# Minibinder variants against a DUF1905 domain-containing protein

The target was a DUF1905 domain-containing protein from Actinomycetota.

Target sequence: MTEDDVSESWPLLGDPHEVTGFIEPMVWGRSRYTVLRVPASLVAAAEEAATRRVAGRLEDVAVNLALTRAPVIDDTFVWAGSSLLRRLRLETGDPVTGWLAPVDPDEVPVPDDLAEALAAAGLRERWDLQPPATRRRQLVPVDGAGTAATRARRIEALLRSL

Starting binder: SKKKEEAYKEAEKIFKDPEEQEVLTKEEIEKVKDILKRLKEALAKGDLAKVLELLMEMAGVIFPFFNDVFEEMMEIYDKLVA

Co-folded model of the target and the binder:
Amino acid sequence: MTEDDVSESWPLLGDPHEVTGFIEPMVWGRSRYTVLRVPASLVAAAEEAATRRVAGRLEDVAVNLALTRAPVIDDTFVWAGSSLLRRLRLETGDPVTGWLAPVDPDEVPVPDDLAEALAAAGLRERWDLQPPATRRRQLVPVDGAGTAATRARRIEALLRSL
Amino acid sequence: SKKKEEAYKEAEKIFKDPEEQEVLTKEEIEKVKDILKRLKEALAKGDLAKVLELLMEMAGVIFPFFNDVFEEMMEIYDKLVA
């Protein structure tokens, strides 16, 4: 995917910043997480654009991720959970190359079939009132469905949660 | 307090969504239930460092399926401490 493909989905609020690093473990409490540290220049650009949301390309994969801090790590990072690592075909310790740019945190595109289902059920307003992060999380199982039957079932489950 | 009750309910709702979509194993469901119990205790004690840790732990159980759940948990924490 190219810069043009990403910017069509999520309008960029600043210039792309090169991201080069490694998938790193982060131990916090009883859990072990995986993260990717990001450059200070990207963090400054996001702050200047009044956003913590960044989008771009890591390896060959388009991503939209939140800049995050935690008390156990000094640098700003993005979460590199197992579903993202699977999409990237990466593991802990692997190098990552790509770019990220600040984007509007409120921009959460809705697939056409979900939009139709929401309208038919009279639930579009309830969907729109949810925080953007909630809307993004709820889309993940729908986007990841391997069959039309599974996708339809997951859309139905999403509607029941509203 | 109202903020504590709201924080607990918001965390519970995030868990409910993944369970309804049948993406969590029985073991993951039990793990989240344990975390929710411990979260209620930490909230009652006012142990905000433990609350944050537990919210992140819950996100970690759900994380393989939902990249943005950590952001949702941070929003819960931010509202609580505001």

All structures and effects on binding described here were computed, and none was tested experimentally.

## Round 1: F63I/E71D

In the starting binder, loop residue F63 lay against target W79, A80 and G81, while E71 in helix 5 formed salt bridges with target R53 and R136. With F63I/E71D, the modelled interface deteriorated sharply, so the start remained the baseline. The variant could not be placed reliably. Losing the ring or shortening the acid's reach could have been responsible.

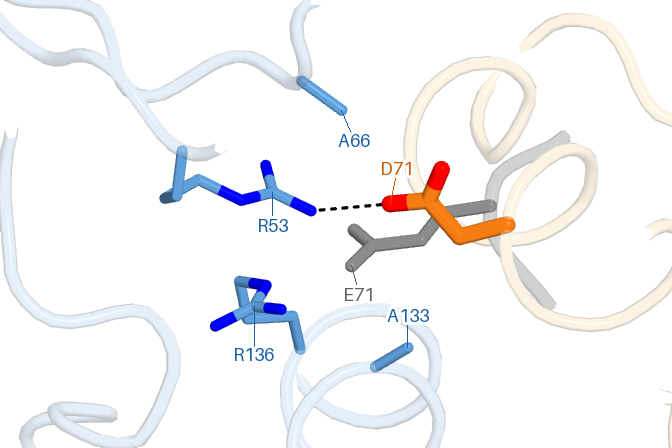
E71D beside target R53, A66, A133 and R136, with the old side chain gray, the new one orange and target residues blue. In every panel, a dashed line is a polar contact in that particular model; the text follows the consensus of the predictions, so the two can differ.

## Round 2: P64G

Binder loop residue P64 only grazed target S82 and S83. P64G came out ahead in the prediction and became the baseline. Glycine itself merely brushed S82, but binder V23 gained contact with target R154, and binder D68 with target R137. Removing proline's backbone constraint may have let the neighbouring helices settle.

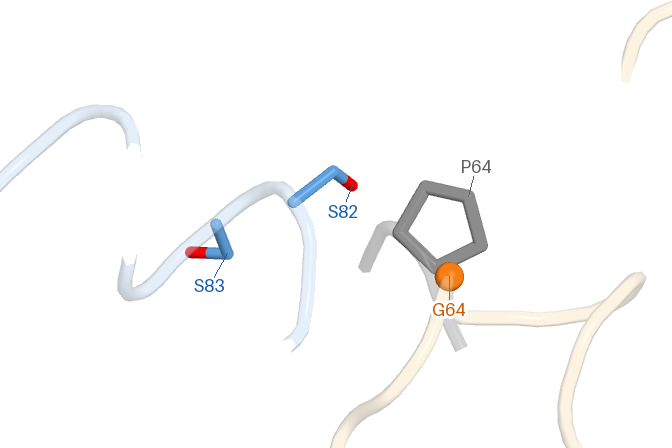
P64G beside target S82 and S83.

## Round 3: V69A/E71L

V69A/E71L altered binder helix 5, where V69 touched target R137, and E71 paired with target R53 and touched A133. Predicted affinity decreased steeply, and neither mutation was kept. The binder shifted, A69 had no lasting contact, and L71 rested on target A66. Leucine cannot form a salt bridge, a plausible cost, though the smaller alanine may have contributed.

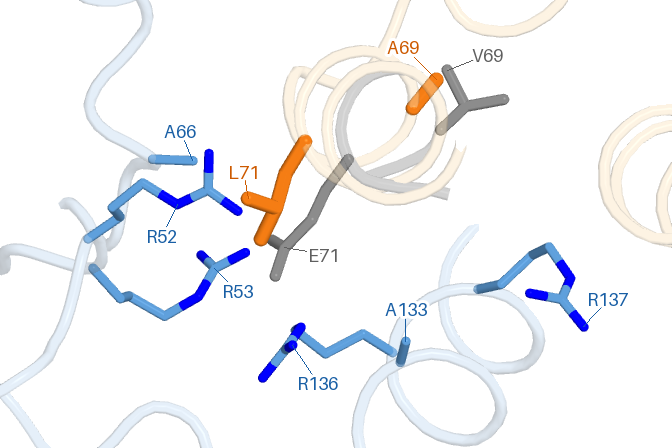
V69A/E71L among target R53, A66, A133 and R137.

## Round 4: M56W/E72L

Binder M56 in helix 4 leaned on target W28 and made a backbone hydrogen bond to Y33. In helix 5, E72 hydrogen-bonded to target T134 and paired with R137. M56W/E72L was predicted to be severely damaging and was dropped. No dependable pose emerged, so crowding by tryptophan and loss of the acid's polar bonds remained only possible explanations.

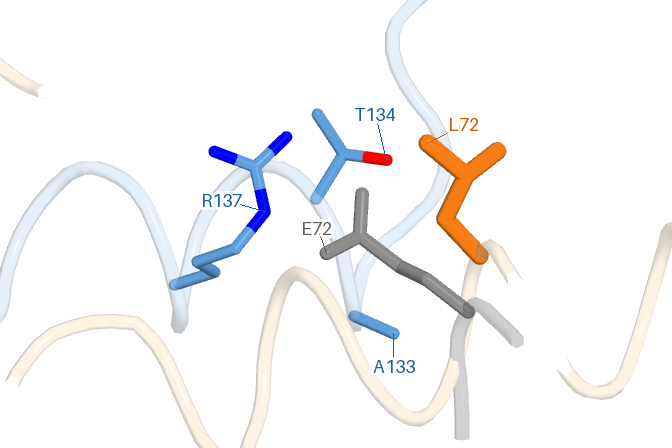
E72L laid onto the earlier pose, near target A133, T134 and R137.

## Round 5: L52V/E71W

L52V/E71W shortened a helix 4 leucine that contacted target W28 and replaced the glutamate paired with target R53. The predicted effect was strongly negative, leaving the baseline unchanged. The binder's position was uncertain. A bulky neutral ring probably suited the arginine's surroundings poorly, but its effect was inseparable from that of L52V.

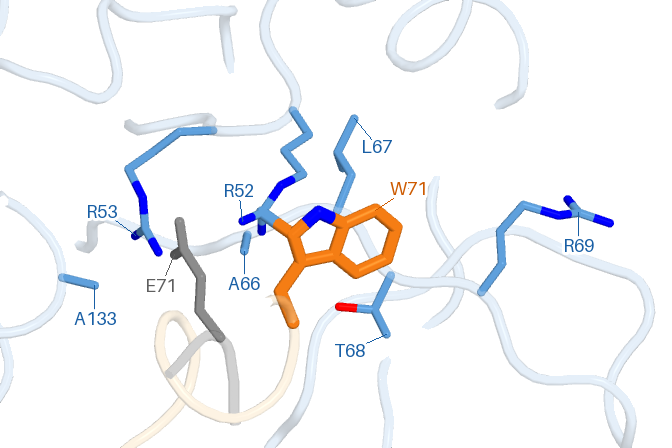
E71W among target R52, R53, A66 and A133.

## Round 6: F65G

F65G removed a binder loop phenylalanine that had no persistent target contact. The modelled interface improved, and the mutation joined P64G in the baseline. G65 just brushed target G81, but binder F63 and G64 gained backbone hydrogen bonds to target S83, and F63 reached target V140. A more pliable loop apparently outweighed losses elsewhere, including the bond from binder D17 to target Q138.

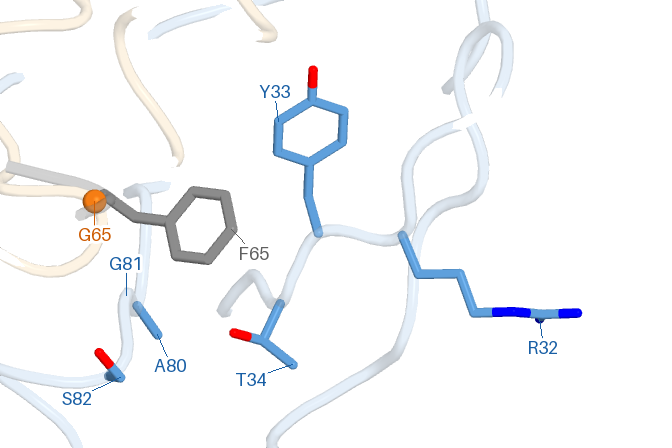
F65G near target Y33, A80, G81 and S82.

## Round 7: E57I/E72R

Binder E57 in helix 4 formed a salt bridge with target R30 and a backbone hydrogen bond to Y33, while binder E72 engaged target T134 and R137. E57I/E72R came out far behind in the prediction and was set aside. The model gave no trustworthy arrangement. Both mutations removed acids facing arginines, and R72 may have added repulsion.

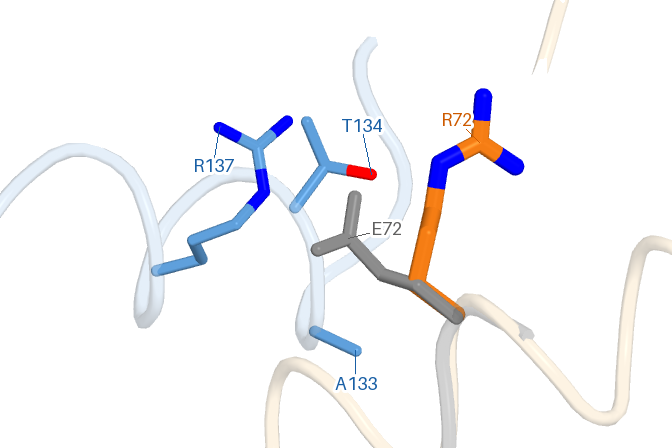
E72R laid onto the earlier pose, beside target A133, T134 and R137.

## Round 8: R38Q/D68W

Binder R38 in helix 3 sat against the similarly charged target R30. D68 in helix 5 paired with target R53 and touched A133 and R136. With R38Q/D68W, predicted affinity decreased greatly, and the baseline stood. Q38 made no stable contact, W68 lay against target R137 and V140, and the binder shifted. Any relief of repulsion was probably outweighed by exchanging a salt bridge for bulk.

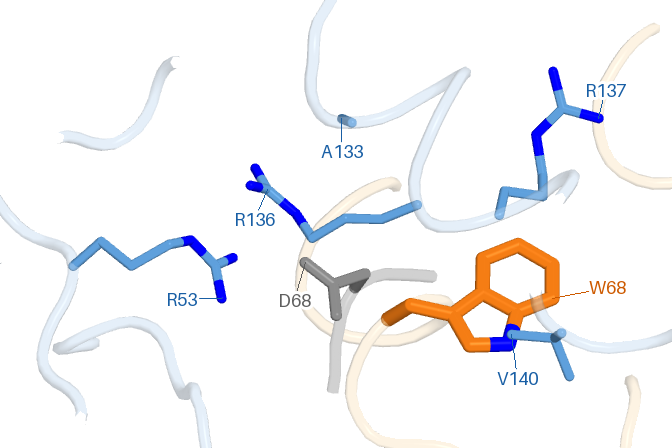
D68W among target R53, R136, R137 and V140.

## Round 9: N67Y/D68I

N67Y/D68I replaced the same aspartate and its binder neighbour N67, which touched target L65 and hydrogen-bonded to the backbone of A66. The modelled interface deteriorated badly, and the pair was discarded. Y67 met target Y33 and W79, while I68 met target R136, R137 and V140. Binder M56 lost W79 and binder F70 lost Y33, suggesting that tyrosine competed for occupied surface, on top of the lost polar bonds.

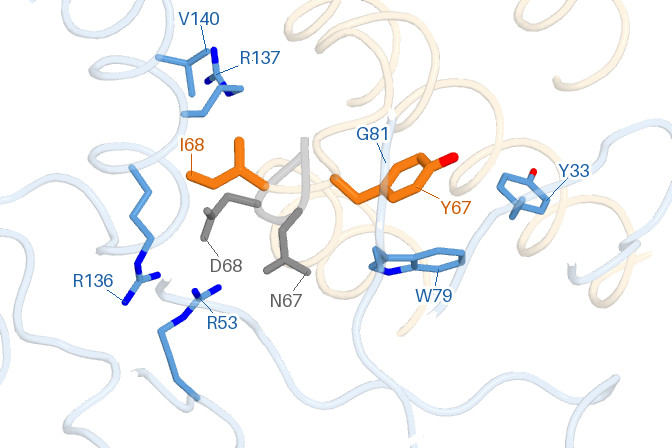
N67Y/D68I with target Y33, R53, W79, R136 and V140.

## Round 10: R38W/E53S

R38W/E53S changed the binder arginine beside target R30 and a helix 4 glutamate touching target W28. It was predicted to be tolerated, with no clear gain, and was not carried forward. W38 rested against R30, and S53 skimmed target G29, R30 and Y33. Neither original side chain seemed essential, although opposing effects could have cancelled.

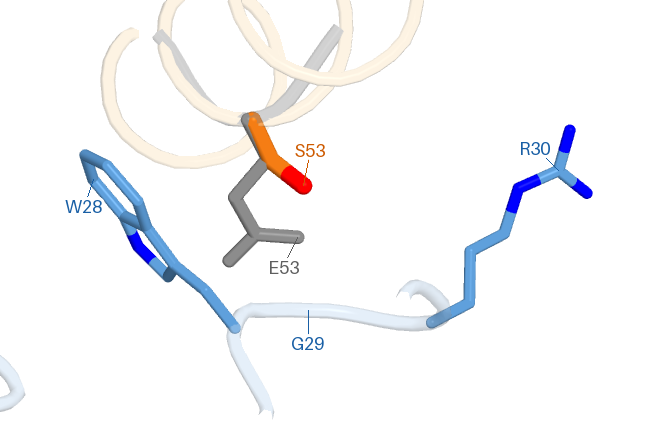
E53S near target W28, G29 and R30.

## Round 11: E19T/E20T

Neither E19 nor E20, in binder helix 2, consistently touched the target. Predicted affinity increased with E19T/E20T, and both entered the baseline. T19 nestled against target Q138 and L158, while T20 grazed target R137. Binder P18 reached target A157 and R160, and binder D17 regained its bond to Q138, although the loop's bonds to target S83 disappeared. Closer seating of helix 2 probably explained the gain.

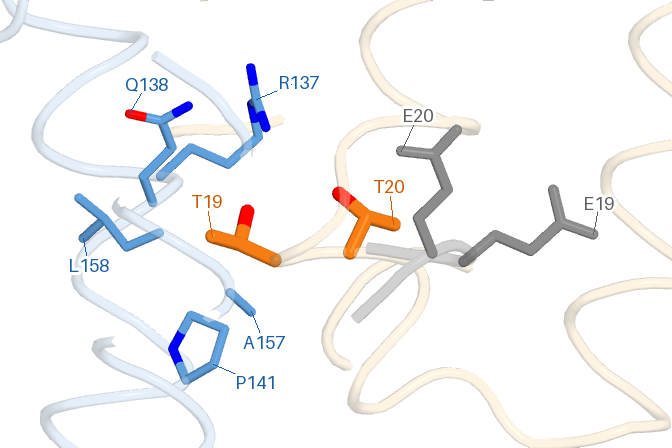
E19T/E20T near target R137, Q138 and L158, with the old binder laid onto the new pose.

## Round 12: F66S/F70H

F66S/F70H replaced two binder aromatics: loop residue F66, against target S83 and V140, and helix 5 residue F70, against target Y33 and W79. The predicted effect was positive, making this the baseline. S66 touched its old partners only lightly, and H70 kept W79. Binder G64 recovered its backbone bond with S83, binder D68 reached V140, and binder E22 met target A157. A smaller residue at 66 may have let the loop settle closer.

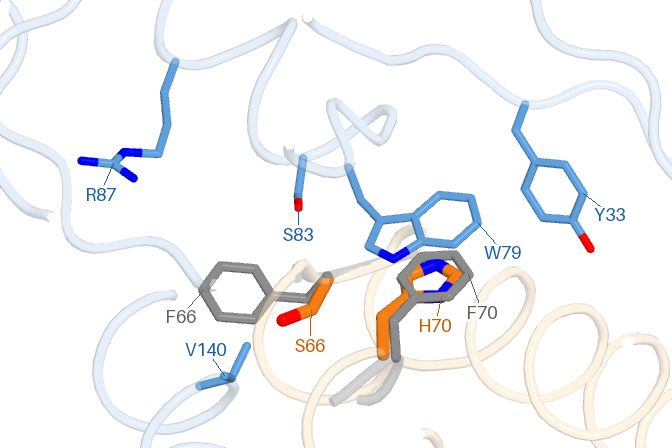
F66S/F70H among target Y33, W79, S83 and V140.

## Round 13: V69D/E72W

Binder V69 now only brushed target R137, whereas binder E72 still paired with it and bonded to target T134. V69D/E72W came out far behind in the prediction and was not retained. Yet D69 formed its own salt bridge with R137, and W72 kept a hydrogen bond to T134, so local contacts explained little. Binder I14 did lose R137, and binder G64 lost its bond to target S83, perhaps reflecting a poorer overall fit.

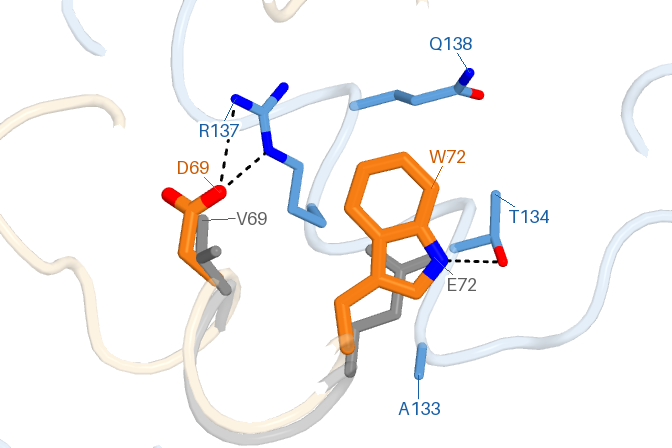
V69D/E72W beside target A133, T134, R137 and Q138.

## Round 14: E22A/H70F

Binder E22 in helix 2 formed a salt bridge with target R153 and touched A157, while binder H70 rested on target W79. E22A/H70F left predicted affinity essentially unchanged, so the baseline stayed. A22 scarcely reached A157, and F70 regained target Y33. Unless the mutations offset each other, either ring served at 70, hinting that F66S had mattered more in round 12.

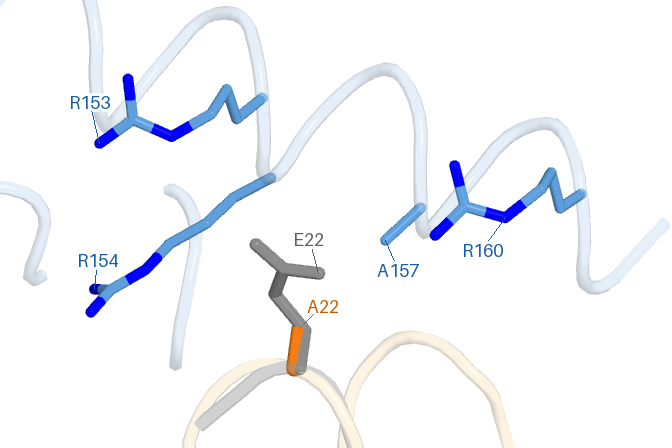
E22A near target R153, R154, A157 and R160.

## Round 15: E22I/V23T

E22I/V23T replaced the glutamate paired with target R153 and the adjacent binder valine, which touched target R154. The variant came out about level in the prediction and was not adopted. I22 contacted target R153 and A157 without a salt bridge, T23 grazed target P141 and R154, and binder T19 gained A157. The charge at 22 again appeared dispensable.

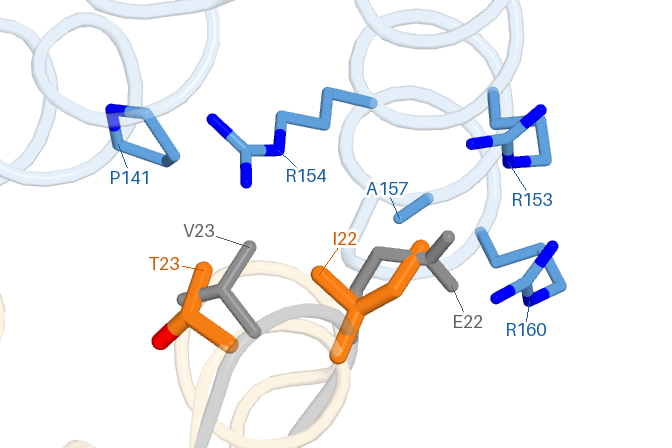
E22I/V23T beside target P141, R153, R154 and A157.

## The design carrying E19T/E20T/P64G/F65G/F66S/F70H

The round 12 variant ranked best overall, far ahead of the start in the prediction, and its interface was modelled with confidence.

Final sequence: SKKKEEAYKEAEKIFKDPTTQEVLTKEEIEKVKDILKRLKEALAKGDLAKVLELLMEMAGVIFGGSNDVHEEMMEIYDKLVA

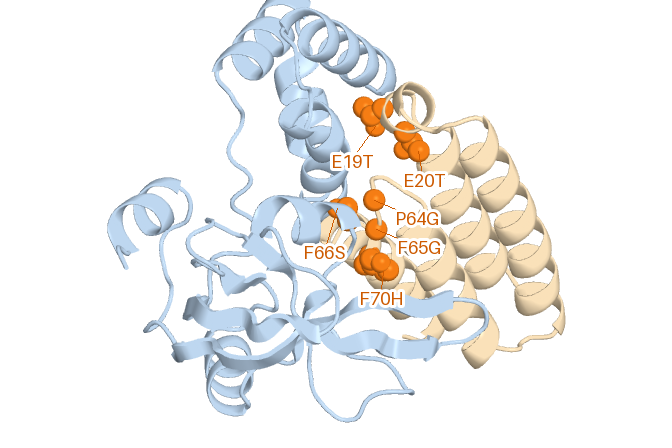
The whole final complex, with the target pale blue, the binder pale orange and side chains that differ from the start as orange spheres.

## What this target wants from a binder

The predictions favored acids on binder helix 5 facing the target's arginines: D68 with R53, E71 with R53 and R136, and E72 with R137 and nearby T134. Every variant that changed one of these acids fell far behind, even when an acid was merely shortened or supplied from another position. Each carried a second mutation, so the evidence lay in the repeated pattern.

The preferred binder also kept hydrophobic L52 and M56 against target W28, a ring at 70 against target W79, and F63 against target R137, V140 and P141. Its N67 bonded to the backbone of target A66. Small residues were favored at binder positions 64 to 66, where the backbone met target S82 and S83, as were threonines over glutamates at 19 and 20.

Binder positions 22, 23, 38 and 53 tolerated the paired changes in rounds 10, 14 and 15. What the predictions argued against most consistently was trading the helix 5 acids for hydrophobic, bulky or positive side chains, even when the replacements made new contacts.